# Reshaping a minibinder against a PadR family regulator

The target was a PadR family transcriptional regulator from a Cytophagales bacterium, and the sequence used may represent just one domain of the protein.

Target sequence: MRVGKNALGEFEEVVMLTVGILYDEAYGIAVKTEIEKRLDRKVSVGALQSALTRLEDKGFLQSREGAPAPNRAGRPKRFFTITSAGQTALENARAMRQGLWEAIPAVAFPNKS

The binder was a helical miniprotein of 65 residues.

Starting sequence: MDYYRRELRRLEERFREYDPEFAEKFEEDMNELYDMFDGGNPDVSEDEIIDWFYDFQDIFEEKYQ

A model of the two together, with the target as the first chain:
Amino acid sequence: MRVGKNALGEFEEVVMLTVGILYDEAYGIAVKTEIEKRLDRKVSVGALQSALTRLEDKGFLQSREGAPAPNRAGRPKRFFTITSAGQTALENARAMRQGLWEAIPAVAFPNKS
Amino acid sequence: MDYYRRELRRLEERFREYDPEFAEKFEEDMNELYDMFDGGNPDVSEDEIIDWFYDFQDIFEEKYQ
């Protein structure tokens, strides 16, 4: 099986899942801080912005402008949501990992829980 | 960009005065933004950098309502 240009990288998948967790409130700083809180993992501004741009270019995310915000000099927040194609990509990534997990014989793990 | 760069410095200095632990948490992010305003990341547009400035301003200002 070949990893194509529509496959999700690890960080891209984390970003997509976090956009889903935040649902209708997923904008830049919210995504960054949610990842850092849930995964105890520092996320750079540049890396996150690049991931959001690539995911939108691939058609896995779409964005919209929120209401004008006086405290932002009238610049609205940019909110991201998962598209149908993005949902399919997430489901495929999950199914692929689950298939590999299920193929591991129990004896391969030293601890039986 | 010089305007937003100066505004970011003012914002960071105000937060260091009122909540230095919160400001320290984002110190690496502030340094990254300064570099972006200087053109250090060509993959991020000027509009995107400005949006990030306001994103950080939002979380700082929420602490002082």

The site on the target combined a nonpolar helical patch, around Ile29, Val45 and Leu48, with a polar border that included Lys32, Lys42, Gln49 and a loop carrying Asn71, Arg72 and Arg75. The binder faced it with its second and third helices, placing its Trp52 and Phe56 on the patch and acidic side chains beside the positive charges.

All structures and binding effects described here were predicted by computation, and none was measured in an experiment. Each design introduced one or more swaps into the parent sequence, meaning the best binder up to that point, and was judged against it.

## V44L, I49K and Q57R

With V44L, I49K and Q57R together, the modelled interface held level. Leu44, in a binder loop, lay against the target's Gln49 just as valine had, and binder position 49 made no lasting contact as either isoleucine or lysine. The binder's Arg57 took over glutamine's hydrogen bond to the backbone of the target's Asn71. The starting sequence remained the parent.

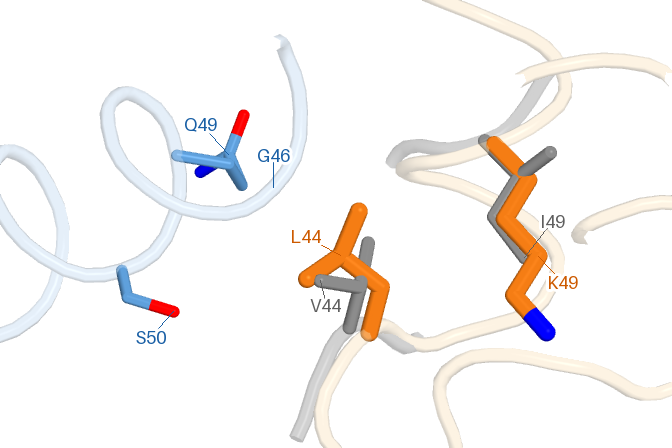
The V44L and I49K swaps near the target's Gly46, Gln49 and Ser50, with old side chains gray, new ones orange and target residues blue. Throughout, dashed lines are the polar contacts of just the one model drawn; the description keeps to bonds found in a majority of the models.

## D55H

The single swap D55H made the modelled interface deteriorate. Asp55, on the binder's third helix, had rested against the target's Tyr27 and Ile29, hydrogen-bonded to the Ile29 backbone and formed a salt bridge with Arg72. Histidine kept the packing and offered Arg72 a hydrogen bond, but lost both the charge pairing and the backbone bond. A small carboxylate, able to accept a hydrogen bond while pairing with arginine, seemed better suited to this spot.

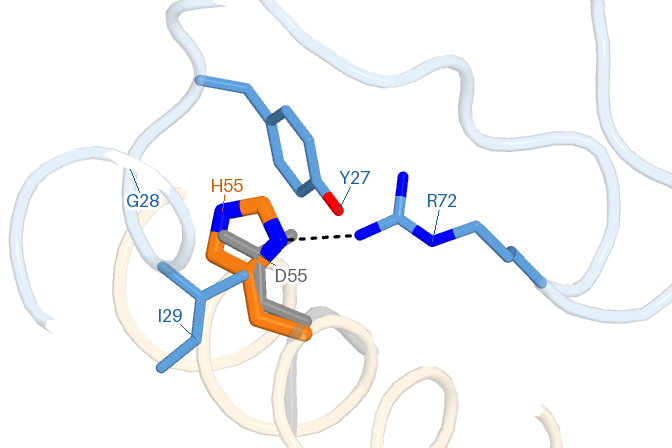
D55H beside the target's Tyr27, Gly28, Ile29 and Arg72.

## D55V

Under D55V, the modelled interface deteriorated sharply. Valine has no polar side-chain atoms, and it retained only the packing against the target's Ile29. The binder's Phe56 also slipped off Ile29, and new contacts elsewhere, including a salt bridge from the binder's Glu28 to the target's Lys42, did not compensate. The order of aspartate, histidine and valine suggested that position 55 depended on its polar bonds.

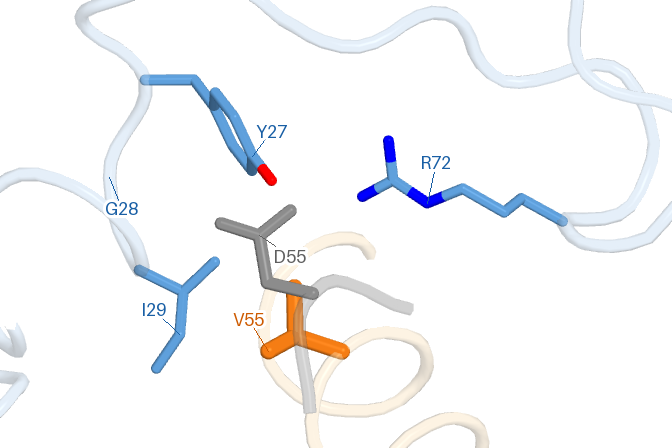
D55V with the target's Tyr27, Gly28, Ile29 and Arg72.

## E28D, E32R and I59L

Combining E28D, E32R and I59L caused a large deterioration in the modelled interface. Glu32, on the binder's second helix, had lain against the target's Ser44 and Val45 and hydrogen-bonded to the backbone of Val45 and Gly46. Exposed backbone NH groups suit a carboxylate, whereas arginine is itself a hydrogen-bond donor, and it made no lasting contact. The binder's Asp28 lost a marginal touch on the target's Lys42, while its Leu59 still met the target's Ile29. The charge reversal was the likeliest cause, although it was not tested alone.

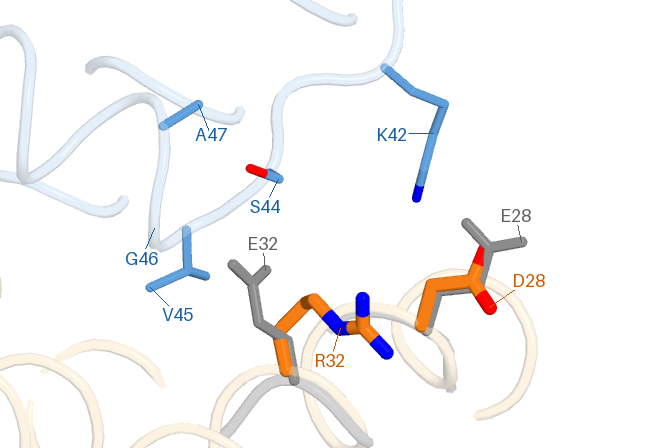
E32R and E28D near the target's Lys42, Ser44, Val45, Gly46 and Ala47.

## M36I, Y54V and E61V

The modelled interface deteriorated in the design carrying M36I, Y54V and E61V. The binder's Tyr54 had spanned the target's Arg72 and Arg75, but valine reached only Arg72. Isoleucine at binder position 36 merely grazed the target's Val45, against which methionine had packed, and position 61 stayed at the fringe of the target's Asn71. Lost reach may have mattered, as may the introduction of β-branched residues, which tend to be less favorable in helices.

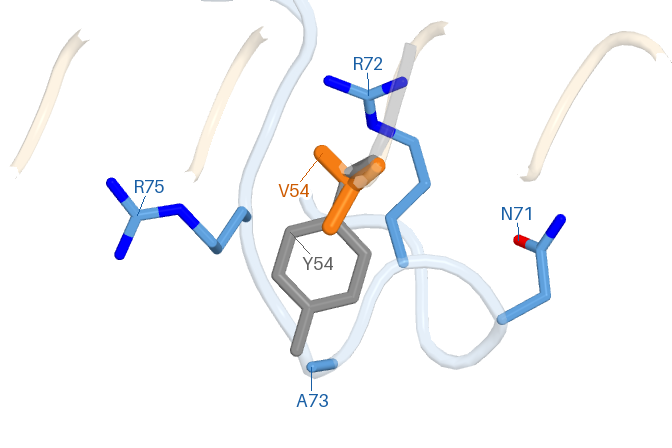
Y54V by the target's Asn71, Arg72, Ala73 and Arg75.

## D51T

D51T left the modelled interface essentially unchanged. The binder's Asp51 had formed a salt bridge with the target's Arg75, whereas threonine only brushed Arg72. A backbone hydrogen bond from the binder's Asp47 to Arg75 also disappeared. Asp47 kept its own salt bridge to that arginine, which may explain why Asp51 was dispensable. The swap was not retained.

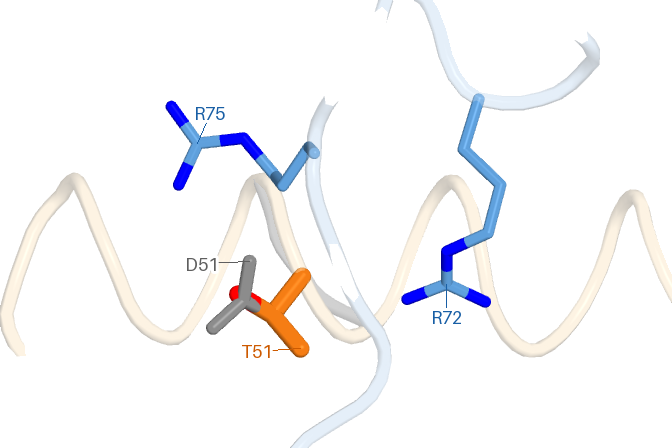
D51T next to the target's Arg72 and Arg75.

## E32D, E48Q and Y54H

When E32D, E48Q and Y54H were introduced, the modelled interface deteriorated. Aspartate preserved the charge at binder position 32 but was one carbon shorter. It still bonded to the backbone of the target's Val45, yet lost the bond to Gly46 and the packing on Ser44 and Val45. The binder's Gln48 moved its hydrogen bond from the target's Gln49 to Thr53, and the binder's His54 still lay against both loop arginines. Position 32 thus appeared to need length as well as charge, though the other swaps could have contributed.

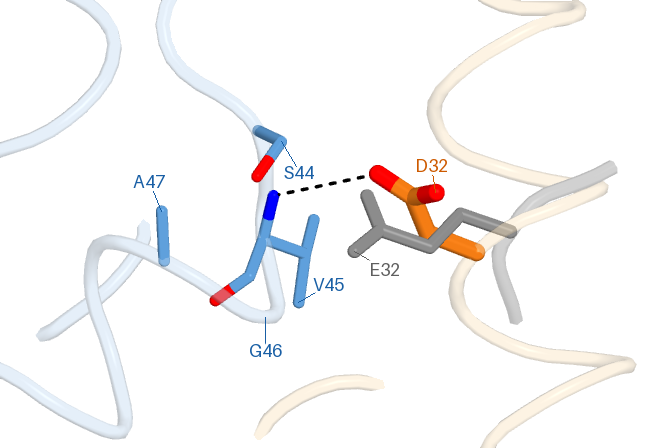
E32D alongside the target's Ser44, Val45, Gly46 and Ala47.

## E28D, L33F and F56Y

A design with E28D, L33F and F56Y showed a steep deterioration of the modelled interface. The binder's Phe56 had nestled among the target's Ile29, Lys32 and Val45. Tyrosine kept the nonpolar partners but exchanged packing on Lys32 for a hydrogen bond. The binder's Phe33 pressed more closely on Val45 than leucine had, and its Asp28 remained peripheral. Crowding or a poorly accommodated hydroxyl was conceivable, but the contacts did not explain so large a loss.

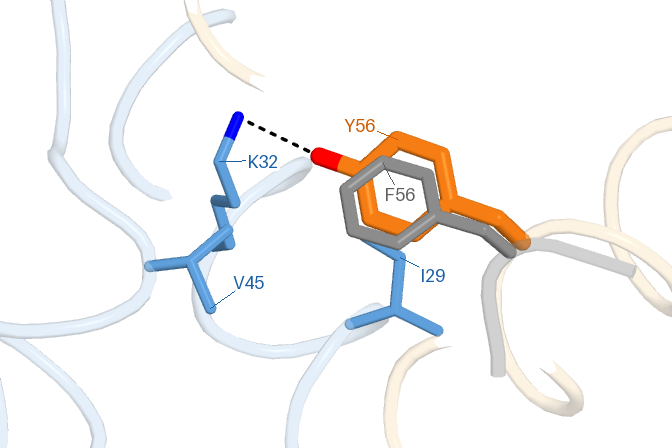
F56Y among the target's Ile29, Lys32 and Val45.

## I59L

On its own, I59L improved the modelled interface. Both residues at this position in the binder's third helix packed against the target's Ile29, so no new contact accounted for the gain. Leucine branches farther from the backbone and favors helices more than isoleucine does, and either property might have helped. The result also suggested that E28D, E32R or both had caused the earlier loss in which I59L took part. This design became the parent sequence.

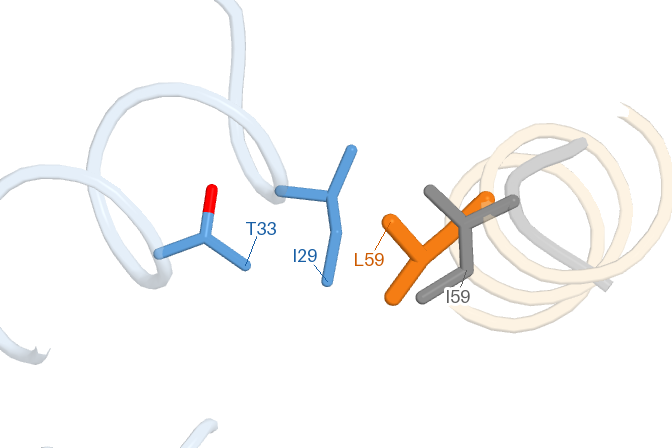
I59L near the target's Ile29 and Thr33.

## K25Y, D43E and Q57R

Adding K25Y, D43E and Q57R made little difference to the modelled interface. The binder's Lys25 had scarcely reached the target's Lys42. Tyrosine packed against Glu36 and Lys42 of the target, hydrogen-bonded to Glu36 and bonded to Lys42 through the backbone, while the binder's Asp29 stopped packing on the target's Lys32. The binder's Glu43 only skimmed the target's Ser50, and its Arg57 preserved the bond to the target's Asn71. Despite the added contacts, the parent sequence stood.

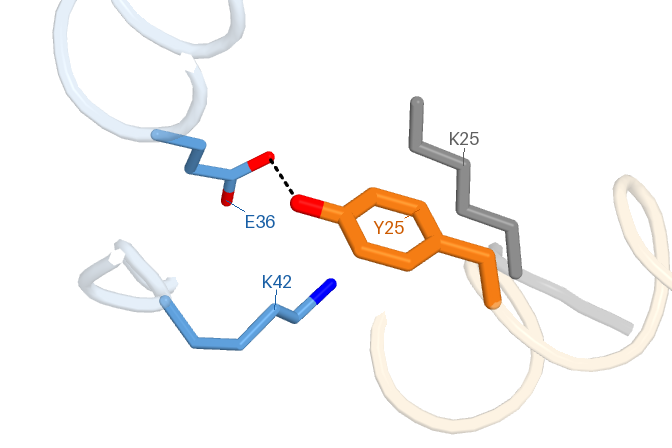
K25Y with the target's Glu36 and Lys42.

## M36Y

Deterioration of the modelled interface followed M36Y. The binder's flexible Met36 had packed on the target's Val45, but tyrosine settled against Gly46 instead. Along the same binder helix, Asp29 and Glu32 lost their packing on the target's Lys32 and Ser44, respectively. As isoleucine had also loosened the Val45 contact, this position probably suited a long, unbranched side chain.

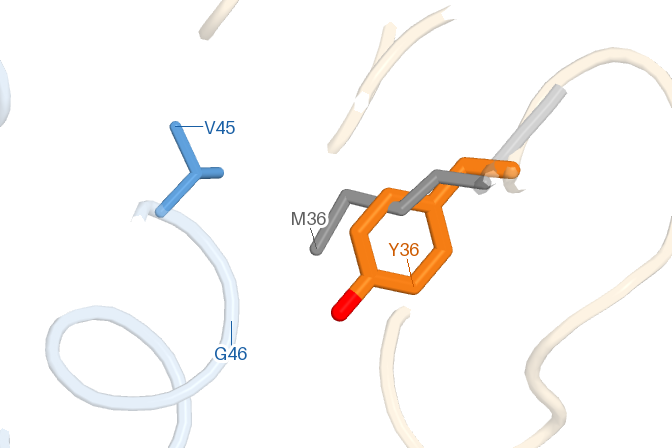
M36Y beside the target's Val45 and Gly46.

## K25Y, V44L and Y64H

Together, K25Y, V44L and Y64H improved the modelled interface. The binder's Tyr25 again engaged the target's Glu36 and Lys42, its Leu44 retained the packing on the target's Gln49, and position 64 had no lasting contact before or after. Elsewhere, the binder's Phe26 came to rest on the target's Lys32, and its Glu62 formed a salt bridge with the target's Lys77. Some contacts were lost, including the hydrogen bond from the binder's Glu48 to Gln49.

K25Y and V44L had each appeared in a design that showed no gain, so no single swap could be credited. All three were carried forward with Leu59 as the new parent sequence.

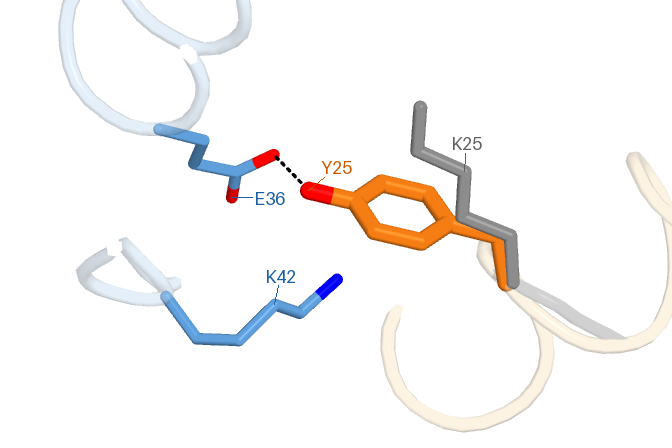
K25Y against the target's Glu36 and Lys42.

## D43E

The modelled interface neither improved nor deteriorated appreciably with D43E. Aspartate in this binder loop had made no lasting contact, while the longer glutamate reached the target's Ser50 and formed a hydrogen bond. Such a bond at the rim may do little more than replace one to water. The parent sequence kept Asp43.

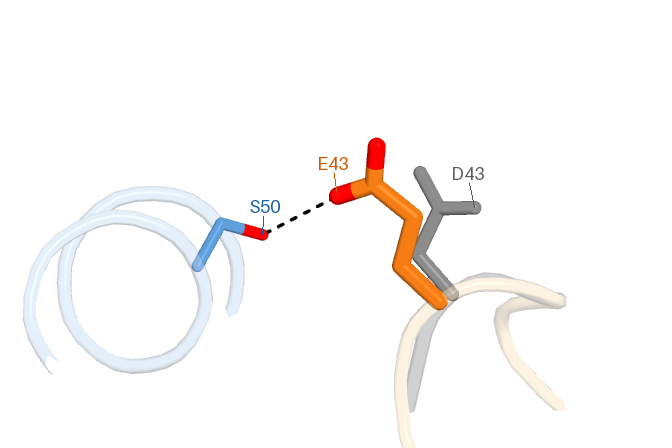
D43E and the target's Ser50.

## I50L

With I50L, the modelled interface deteriorated. Leucine packed against the target's Arg75 as isoleucine had, but the binder's Met36 lost its packing on the target's Val45, and its Phe56 lost that on the target's Lys32. These distant changes hinted that the altered shape had shifted the binder's helices. The exchange that had helped at position 59 was therefore no general rule.

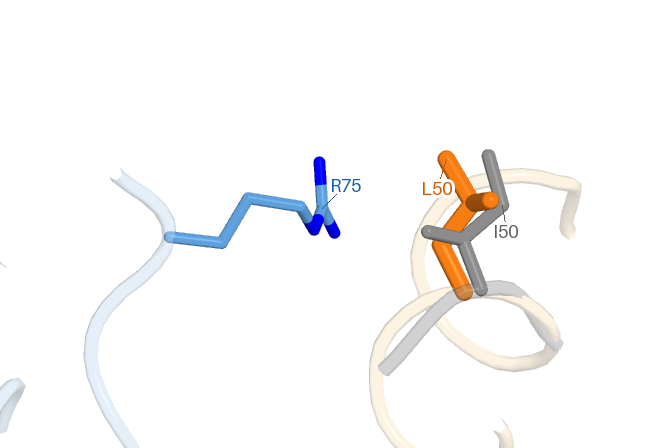
I50L next to the target's Arg75.

## Y25W, D55H and F56L

The swaps Y25W, D55H and F56L made the modelled interface deteriorate severely. The binder's Trp25 lost the hydrogen bond to the target's Glu36 and the packing on Lys42. His55 in the binder packed on the target's Tyr27 and Ile29 without aspartate's polar bonds, and the binder's Leu56 no longer held any contact with the patch. The contacts recently gained by the binder's Phe26 and Glu62 vanished too. D55H had been harmful alone, and removing the neighboring aromatic ring plausibly deepened the loss.

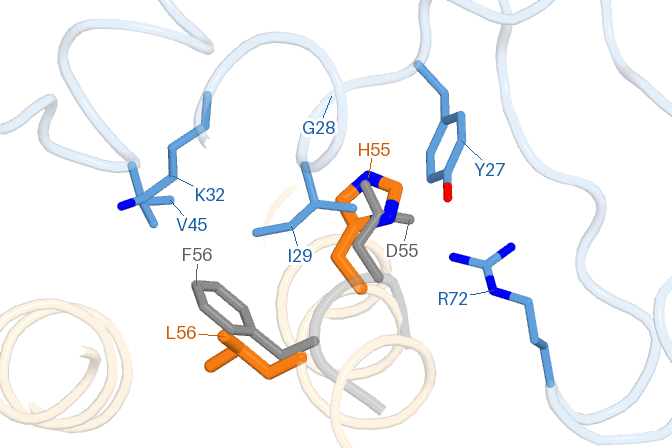
D55H and F56L with the target's Tyr27, Gly28, Ile29, Lys32, Val45 and Arg72.

## Y4W, E12F and Q57R

After Y4W, E12F and Q57R, the modelled interface was much as before. Positions 4 and 12, on the binder's first helix, made no lasting target contact with either the old or the new residues. The binder's Arg57 once more reproduced glutamine's hydrogen bond to the backbone of the target's Asn71. None of these swaps was kept.

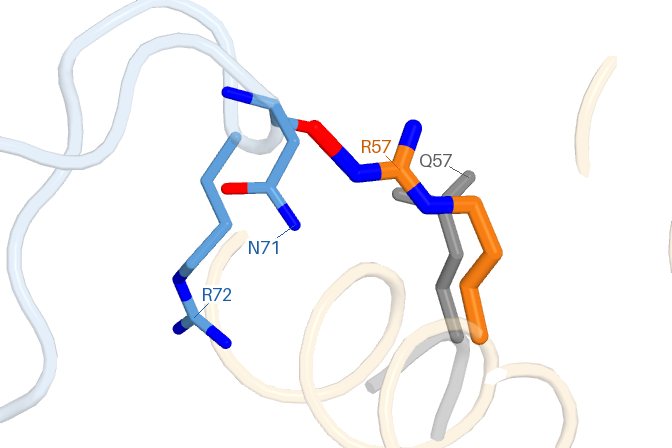
Q57R near the target's Asn71 and Arg72.

## The resulting binder and what the target favors

The best design overall carried K25Y, V44L, I59L and Y64H. Its modelled interface improved on that of the starting sequence and was predicted with confidence.

Final sequence: MDYYRRELRRLEERFREYDPEFAEYFEEDMNELYDMFDGGNPDLSEDEIIDWFYDFQDLFEEKHQ

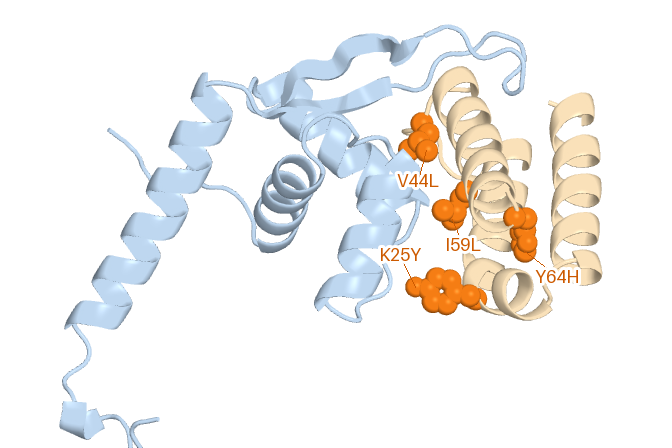
The final complex, with the target pale blue, the binder pale orange and side chains that differ from the start as orange spheres.

The predictions favored a nonpolar center, with the binder's Trp52, Phe56, Leu59 and Met36 covering the target's Ile29 and Val45. Trp52 was never varied, so its importance was inferred from its contacts. Only combined swaps supported phenylalanine at 56, while single swaps favored leucine at 59, methionine at 36 and, beside the target's Arg75, isoleucine at 50.

Around this center, the predictions favored acidic side chains that met the target's backbone. The clearest case was the binder's Asp55, which joined the target's Ile29 backbone and Arg72, followed less certainly by the binder's Glu32 at the target's Val45 and Gly46. Rings at binder positions 54 and 25 lay well against the long charged side chains of the border, although neither was tested alone, and binder positions 43, 51 and 57 tolerated the swaps tried. The changes to avoid, by these predictions, were removing the carboxylate at 55, shortening or reversing the charge at 32, and disturbing the fit of positions 36, 50 and 56.